Q: The target is the Bacillus thuringiensis UPF0342 protein BT9727_0768: MTKNIHDVAYELQKAIAENDDFKTLKESYAAVQADAASKNLFDEFRTMQLSLQQKMMQGQEITEEDNQQAQEVVVRIQQDAKITKLMETEQRLNVVIGDVNKIIMKPLEELYSAQQQA

The starting antibody Fv, numbered sequentially along each chain, is: VH: EVQLVQSGAEVKKPGESLKISCKGSGYTYVLYTLGWVRQMPGKGLEWMGDIVLQFGLATYSEKFKVQVTISADKSISTAYLQWSSLKASDTAMYYCARIFDLGFGSTLYFIDYWGQGTLVTVSS VL: DIVMTQTPLSLSVTPGQPASISCRSSQSLVDSDGNNDLHWYLQKPGQSPQLLIYKASIRFSGVPDRFSGSGSGTDFTLKISRVEAEDVGVYYCSQTLYHPFTFGQGTKVEIK

Modelled complex:
């Protein structure tokens, strides 16, 4: 009986949703959203992030004024325990997702690495 | 202006330990992420790993993860690359690299600045 | 790990003539925003690498407009419209879609 690749992928999705780092991410996000000061600061950061990203995608220079304004937000972000917990948890989850991706892509990596070496 | 200043060249013998450093300045972004890239003599570039200084959270290339330790001291904006026991095959140029990193779902993620390099020579 | 393959590995160019370098990845480099996480670096003799092009086609600040990047998915090209003496060195493509970051083998560009 041939395994259905999509059924297996949904089992993986379920395992990710049950992962402890994912559960912590959801809790951390809710904690930020529930605190008005943290929520407003996080929204300010998101606005800054999108502005800088847009400038870079348009090939524009990040000015000294941009850097100074970003630094002010970053200092406050680093002092907010709820937001820093959220940030750290996202980074930990990114490692987990990265490991999963390596496993999934291994057959293709091995095929193409053999061709490059040949 | 972004600057990455690495510690000076090292001449070592096999079996000795070593810790080299990279201090960054001019940073303003949410995440302060520094990476290490190896270039063996006459060879290309190899990503070794990176660290988010704020969290001390390091990610390694599988090739290097048992050979080196990447660490940071965020209070002085410094990342470290460390060997517990050097081998002659560790002879290489080691570059520090800054990763442009805005965090939280940003897809804008790349090396924008490089340090001057630290030459490590390991020989009997 | 994503394998990055550059061609050619060496290129001799007459000053003022165009040059073209190809980079192929073992997997698509299209991110969730529809952009390509492919970047180009130049390592001049005796120097550290420097960023030329990010996101396949965007020139970094201070990079001359004779450098251009194009391509999508798995196939990318760096073009130099008119090679100058200062453009000699080794060119690397790199991907940042998945950890670990990986580089192509490098393309050495020389003046003949």
């Amino acid at each position: 009986m041939t395994k259905n690749i999509h059924d297996v992928a949904y089992e993986l999705q379920k395992a990710i949703a049950e992962n402890d780092d994912f559960k912590t991410l959801k809790e951390s996000y809710a904690a930020v959203q529930a605190d008005a000061a943290s929520k407003n600061l996080f929204d300010e950061f998101r606005t800054m992030q999108l502005s800088l990203q847009q400038k870079m995608m348009q090939g524009q220079e990040i000015t000294e004024e941009d850097n100074q304004q970003a630094q002010e937000v970053v200092v406050r972000i680093q002092q907010d325990a709820k937001i820093t917990k959220l940030m750290e948890t996202e980074q930990r989850l990114n490692v987990v997702i990265g490991d999963v991706n390596k496993i999934i892509m291994k057959p293709l990596e091995e095929l193409y690495s053999a061709q490059q070496q040949a | 202006e972004v600057q990455l200043v690495q510690s000076g060249a090292e001449v070592k013998k096999p079996g000795e330990s070593l810790k080299i450093s990279c201090k960054g300045s001019g940073y303003t972004y949410v995440l302060y992420t520094l990476g290490w890239v190896r270039q063996m003599p006459g060879k290309g570039l190899e990503w070794m790993g990176d660290i988010v200084l704020q969290f001390g959270l390091a990610t390694y290339s599988e090739k290097f993860k048992v050979q080196v330790t990447i660490s940071a001291d965020k209070s002085i904006s410094t990342a470290y690359l460390q060997w517990s026991s050097l081998k002659a095959s560790d002879t290489a140029m080691y570059y520090c690299a800054r990763i442009f990193d805005l965090g939280f779902g940003s897809t804008l993620y790349f090396i924008d600045y490089w340090g001057q390099g630290t030459l490590v020579t390991v020989s009997s | 790990d994503i394998v990055m393959t550059q061609t050619p590995l060496s290129l001799s160019v007459t000053p003022g003539q165009p040059a073209s370098i190809s980079c192929r990845s073992s997997q698509s480099l299209v991110d969730s925003d529809g952009n390509n996480d492919l970047h180009w670096y130049l390592q001049k003799p005796g120097q550290s690498p420097q960023l030329l092009i990010y996101k396949a086609s965007i020139r970094f600040s201070g990079v001359p407009d004779r450098f251009s990047g194009s391509g999508s998915g798995t196939d990318f090209t760096l073009k130099i419209s008119r090679v100058e003496a200062e453009d000699v060195g080794v060119y690397y493509c790199s991907q940042t879609l998945y950890h670990p970051f990986t580089f192509g083998q490098g393309t050495k560009v020389e003046i003949k």

Where do they meet?

A: On a mostly helical surface. Heavy-chain CDR-H3 covers target Q49, Q53 and M56 and a hydrophobic patch around F45 and M87. Light-chain residues reach target M57 and the stretch from N101 to Q116. All structures and binding effects here are computed, not measured.

Q: The first trial is heavy-chain T28Y+V30F+L108P with light-chain P100E. The old residues touch target N67, F45, Q53/M56 and, faintly, K102, respectively. Which way does binding move?

A: It is predicted to stay put, so the start remains the template, the design we build on. Heavy-chain F30 reaches more hydrophobic surface and light-chain E100 forms a salt bridge with target K102, without net benefit.

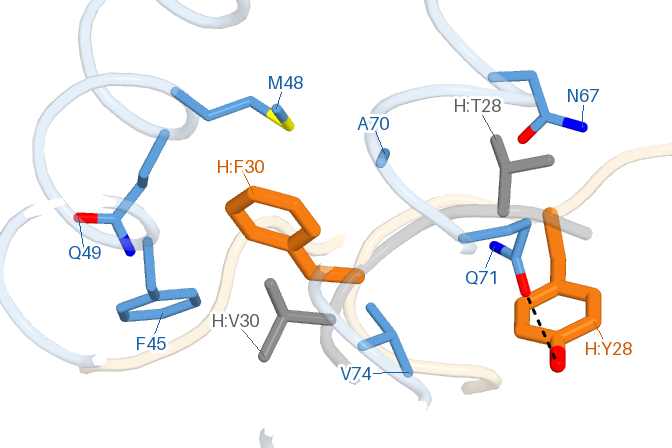
Heavy-chain V30F+T28Y near target F45 and Q71, with old side chains gray, new ones orange and target residues blue. In every panel, a dashed line is a polar contact in that particular model; the description keeps to bonds found in a majority of the models.

Q: In heavy-chain L53I+F100L+Y109R+D112E, only F100 starts in contact, with target M56. Is this set beneficial?

A: It is predicted to be inconsequential. Leucine still meets target M56, suggesting that a ring is unnecessary there.

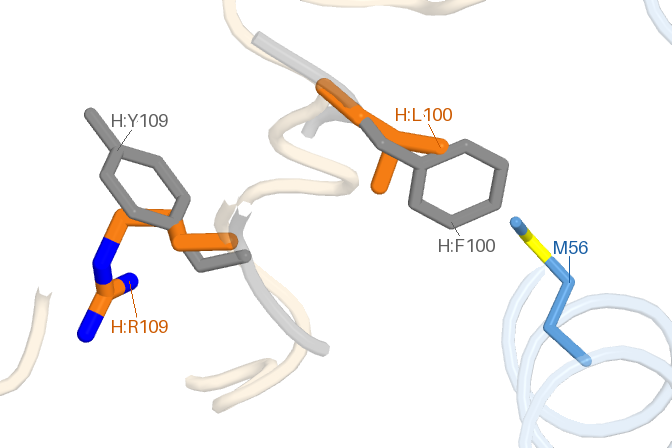
Heavy-chain F100L+Y109R, with target M56.

Q: Heavy-chain L31 touches target M87, and light-chain N35 touches target M57. Should I prioritize heavy-chain L31Y with light-chain V30L+N35D?

A: No, predicted binding falls slightly. Both contacts survive and the tyrosine hydrogen-bonds to target E90. Heavy-chain E1 also nears target E64, a possible source of repulsion.

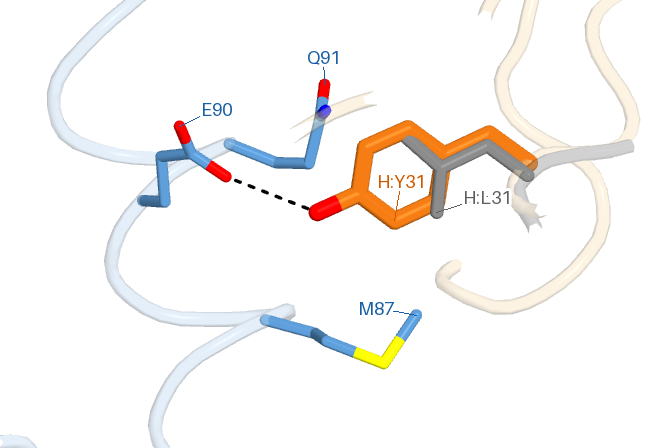
Heavy-chain L31Y beside target M87, E90 and Q91.

Q: Next is heavy-chain L31K+L102Y with light-chain D33N+Y98T, replacing residues against target M87, Q49/L52/Q53, Q53 (faintly) and N101. Does binding improve or worsen?

A: It worsens in the model, and the antibody shifts. Heavy-chain Y102 lies against target A70, Q71 and V74, while light-chain T98 loses contact. The larger ring may not fit the leucine's place.

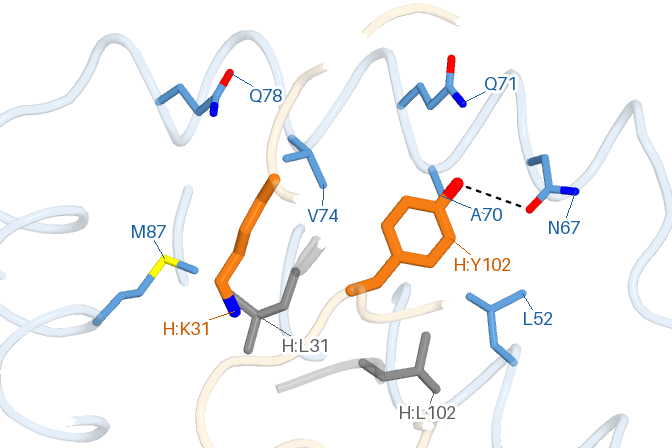
Heavy-chain L102Y+L31K, with target L52, Q71, V74 and M87.

Q: Light-chain Y98 rests on target N101, and light-chain H99 grazes target K102. How does light-chain Y98Q+H99D, with noncontacting heavy-chain I99V, affect recognition?

A: Predicted recognition improves, making this the template. Light-chain Q98 now lies against target K102. The neighbouring aspartate only grazes that lysine but may complement its charge; no mutation is isolated.

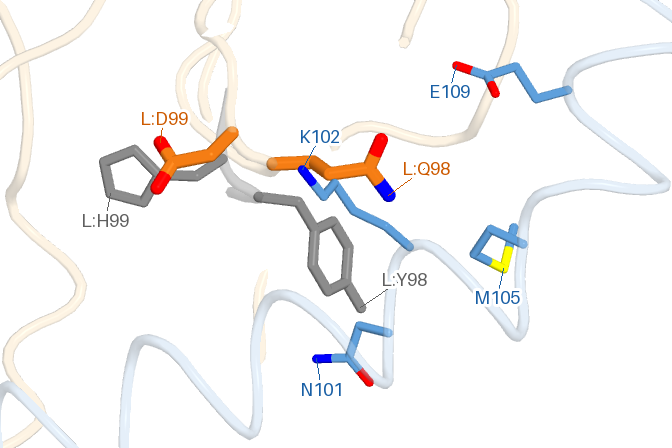
Light-chain Y98Q+H99D near target N101 and K102.

Q: Heavy-chain L31 now touches target Q91. Would heavy-chain L31Y, with light-chain Q98Y+D99Y replacing the pair beside target K102, strengthen binding?

A: No, it is expected to weaken. Heavy-chain Y31 gains hydrogen bonds, but light-chain Y98 moves to target M105. Losing the polar pair by the lysine may be the cost.

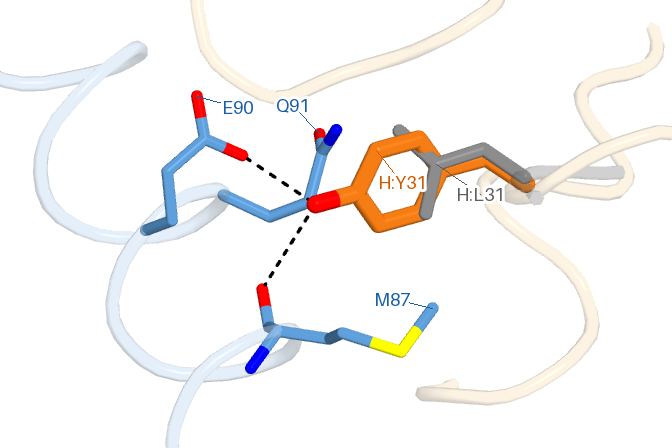
Heavy-chain L31Y, with target M87, E90 and Q91.

Q: Heavy-chain L31T+F55M with light-chain Y54M alters contacts with target Q91, M87/E88/Q91 and M56, respectively. In what direction does binding go?

A: Downward, by prediction. Heavy-chain T31 and M55 both miss target Q91, and light-chain M54 lacks the tyrosine's hydrogen bond to the target M56 backbone. Either loss could matter.

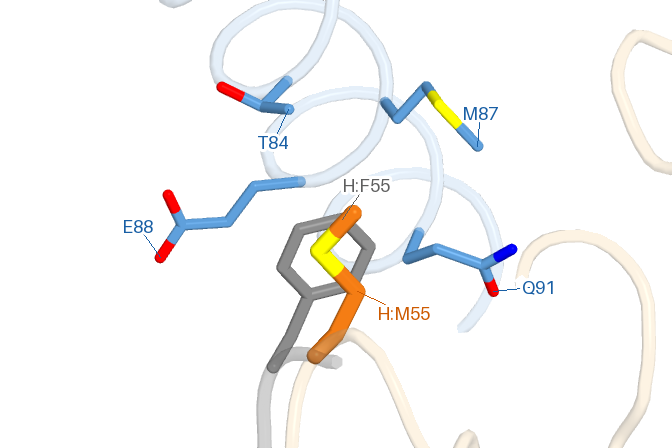
Heavy-chain F55M near target M87, E88 and Q91.

Q: Is heavy-chain Y29P+F100L with light-chain N35T beneficial? The originals meet target L52, M56 and, marginally, M57.

A: Yes, it is predicted to help and becomes the template. Heavy-chain L100 keeps target M56, the proline skims target V74, and the threonine has no steady partner. These contacts do not explain the gain.

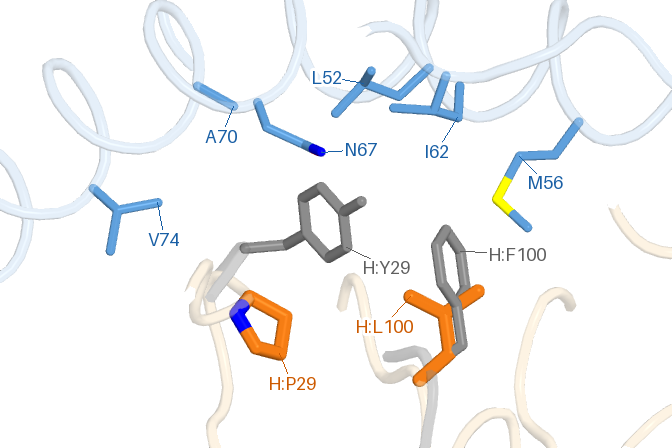
Heavy-chain Y29P+F100L, with target L52, M56 and V74.

Q: Does heavy-chain P29Y+Q54N+D112E deserve priority? The proline and glutamine only brush target V74 and Q78.

A: Not particularly; computed binding is about unchanged. The tyrosine finds target I62, while the other two stay peripheral.

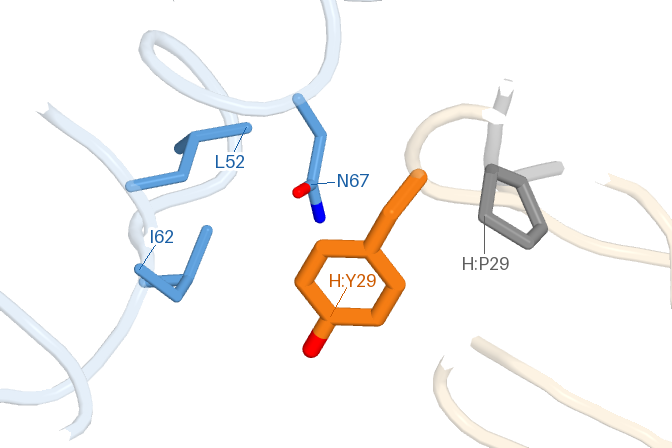
Heavy-chain P29Y near target L52, I62 and N67.

Q: Does the same heavy-chain P29Y help or hurt alongside light-chain T35N+N36S+T96S, at positions lacking steady contacts?

A: Neither; the prediction is neutral. This time the tyrosine hydrogen-bonds to target Q78, suggesting it has no fixed berth.

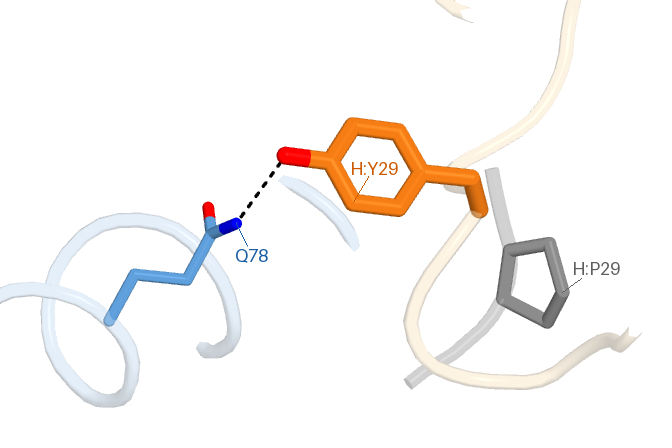
Heavy-chain P29Y, with target Q78.

Q: What happens to recognition with just those noncontacting positions mutated, light-chain T35N+N36S+T96S?

A: It looks essentially the same in the model, although light-chain N35 regains target M57. Comparison with the previous trial suggests heavy-chain P29Y adds little here.

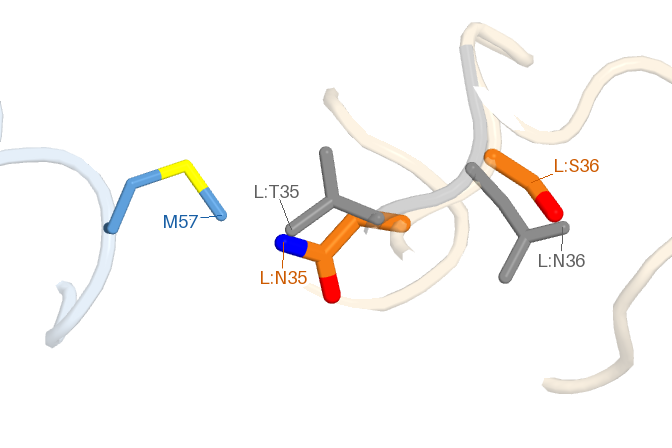
Light-chain T35N+N36S, with target M57.

Q: Would heavy-chain V30F+L100F+S106G with light-chain Q98Y bind more strongly? The current residues contact target F45/M87, M56, Q53 and K102, respectively.

A: No, predicted binding is far weaker. Glycine loses the serine's hydrogen bond to target Q53, the tyrosine leaves target K102, and heavy-chain F30 moves to target M48, L52 and A70. The losses may add up.

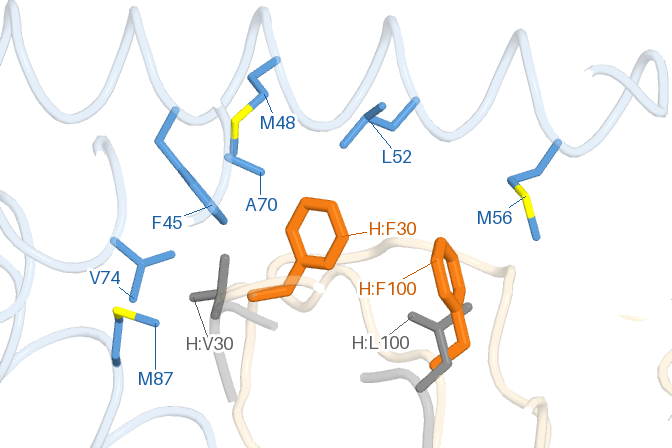
Heavy-chain V30F+L100F among target F45, M48, L52 and M56.

Q: Heavy-chain F104 nestles among target F42, F45, L86, M87 and E90, and light-chain D99 makes a backbone hydrogen bond to target K102. Where does heavy-chain P29Y+L53I+F104W with light-chain D99H move binding?

A: Sharply downward, in the prediction. Tryptophan sits against target E90, L93 and N94, perhaps too bulky for the original patch. The bond to target K102 also goes, so the cause may be shared.

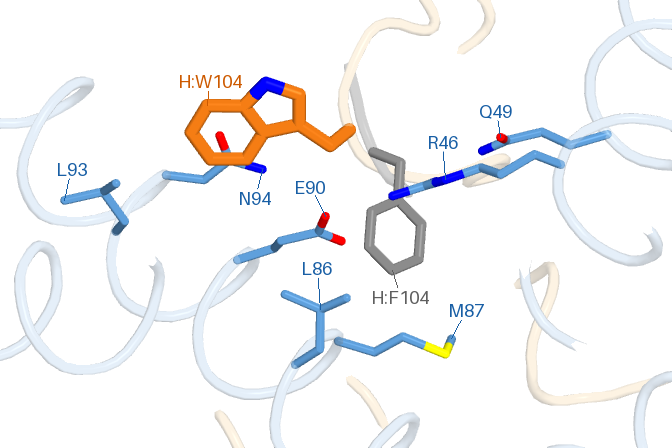
Heavy-chain F104W near target M87, E90, L93 and N94.

Q: Can heavy-chain L31Y+L108F with light-chain D99G count as beneficial? The old residues meet target M87/Q91, Q53/M56/M57 and K102.

A: No, it is modelled as inconsequential. Both rings keep the leucines' partners. The tyrosine's hydrogen bonds to target M87 and E90 may offset the one lost to target K102.

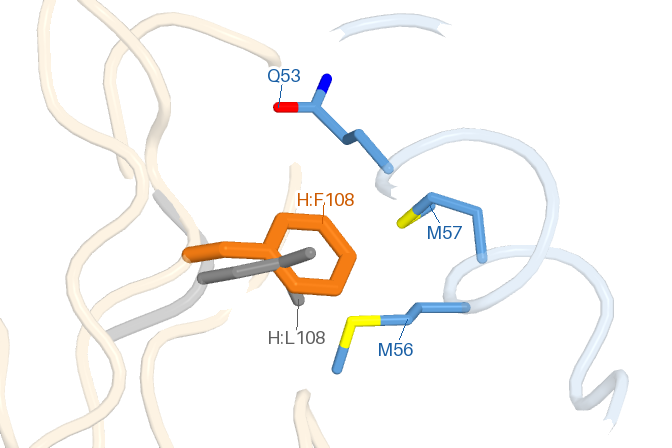
Heavy-chain L108F beside target Q53, M56 and M57.

Q: Should I prioritize heavy-chain P29Y+T33V+Q54N with light-chain T96S? The proline and glutamine graze target V74 and Q78; neither threonine has a steady contact.

A: Yes, predicted binding rises slightly, and this becomes the template. Heavy-chain Y29 meets target L52, and heavy-chain V30 gains target I77. Heavy-chain T33V, the only previously untried mutation, makes no steady contact, so any contribution is probably indirect.

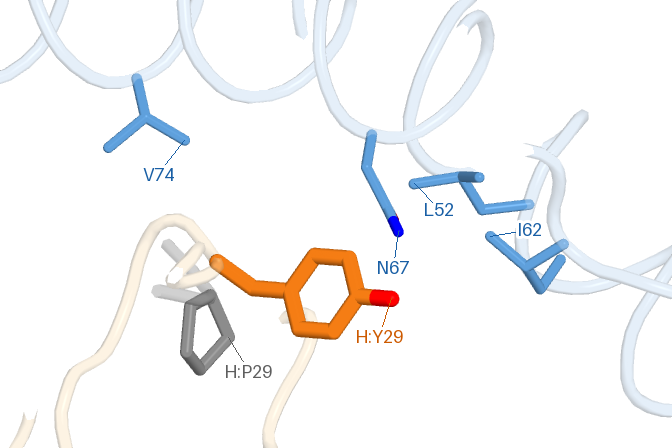
Heavy-chain P29Y, with target L52 and V74.

Q: Does heavy-chain L57E+T59L+F104R improve or worsen binding? The leucine touches target Q91 and R92, the threonine skims target V95, and the phenylalanine fills the hydrophobic patch.

A: Neither, by prediction. Arginine leaves the patch but touches target E90 and makes backbone hydrogen bonds to target R46 and Q49, while heavy-chain L59 meets target V95. These gains may compensate.

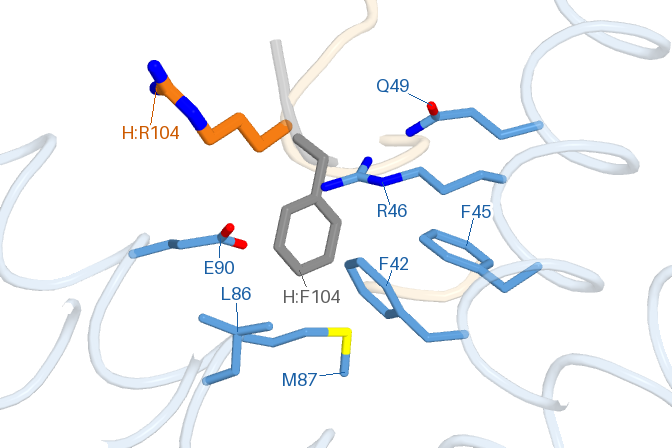
Heavy-chain F104R near target F45, R46, Q49 and E90.

Q: Which design is best overall?

A: The one carrying heavy-chain T33V+Q54N+I99V+F100L and light-chain N35T+T96S+Y98Q+H99D. Its interface is confidently modelled, and it is predicted to bind far better than the start: VH: EVQLVQSGAEVKKPGESLKISCKGSGYTYVLYVLGWVRQMPGKGLEWMGDIVLNFGLATYSEKFKVQVTISADKSISTAYLQWSSLKASDTAMYYCARVLDLGFGSTLYFIDYWGQGTLVTVSS VL: DIVMTQTPLSLSVTPGQPASISCRSSQSLVDSDGTNDLHWYLQKPGQSPQLLIYKASIRFSGVPDRFSGSGSGTDFTLKISRVEAEDVGVYYCSQSLQDPFTFGQGTKVEIK

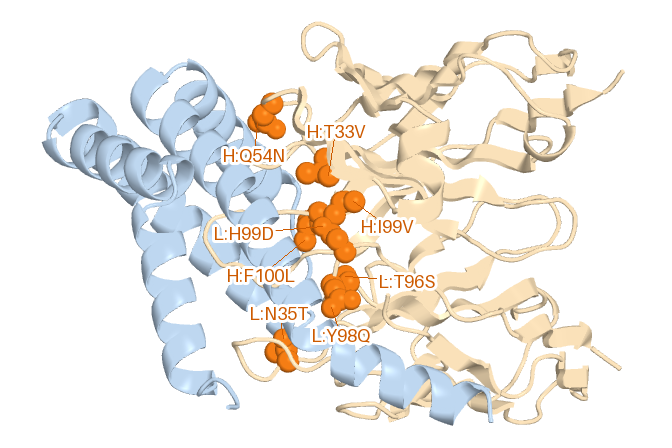
The final complex, with the target pale blue, the binder pale orange and mutated side chains as orange spheres.

Q: What does this target want from a binder?

A: The predictions favor hydrophobic coverage supported by hydrogen bonds. Heavy-chain V30, F55 and F104 cover the surface around target F45 and M87. Heavy-chain L100 and L108 meet target M56, where phenylalanine also appears tolerated. Heavy-chain L102 and G103 bond through their backbones to target Q49, while the hydroxyls of heavy-chain S106 and light-chain Y54 engage target Q53 and M56. Beside target K102, polar light-chain Q98 and acidic D99 are favored.

The combinations to avoid put tyrosine at heavy-chain 102, tryptophan at heavy-chain 104 or tyrosine back at light-chain 98, or remove those hydroxyls. Since the mutations come in groups, each individual preference remains an inference.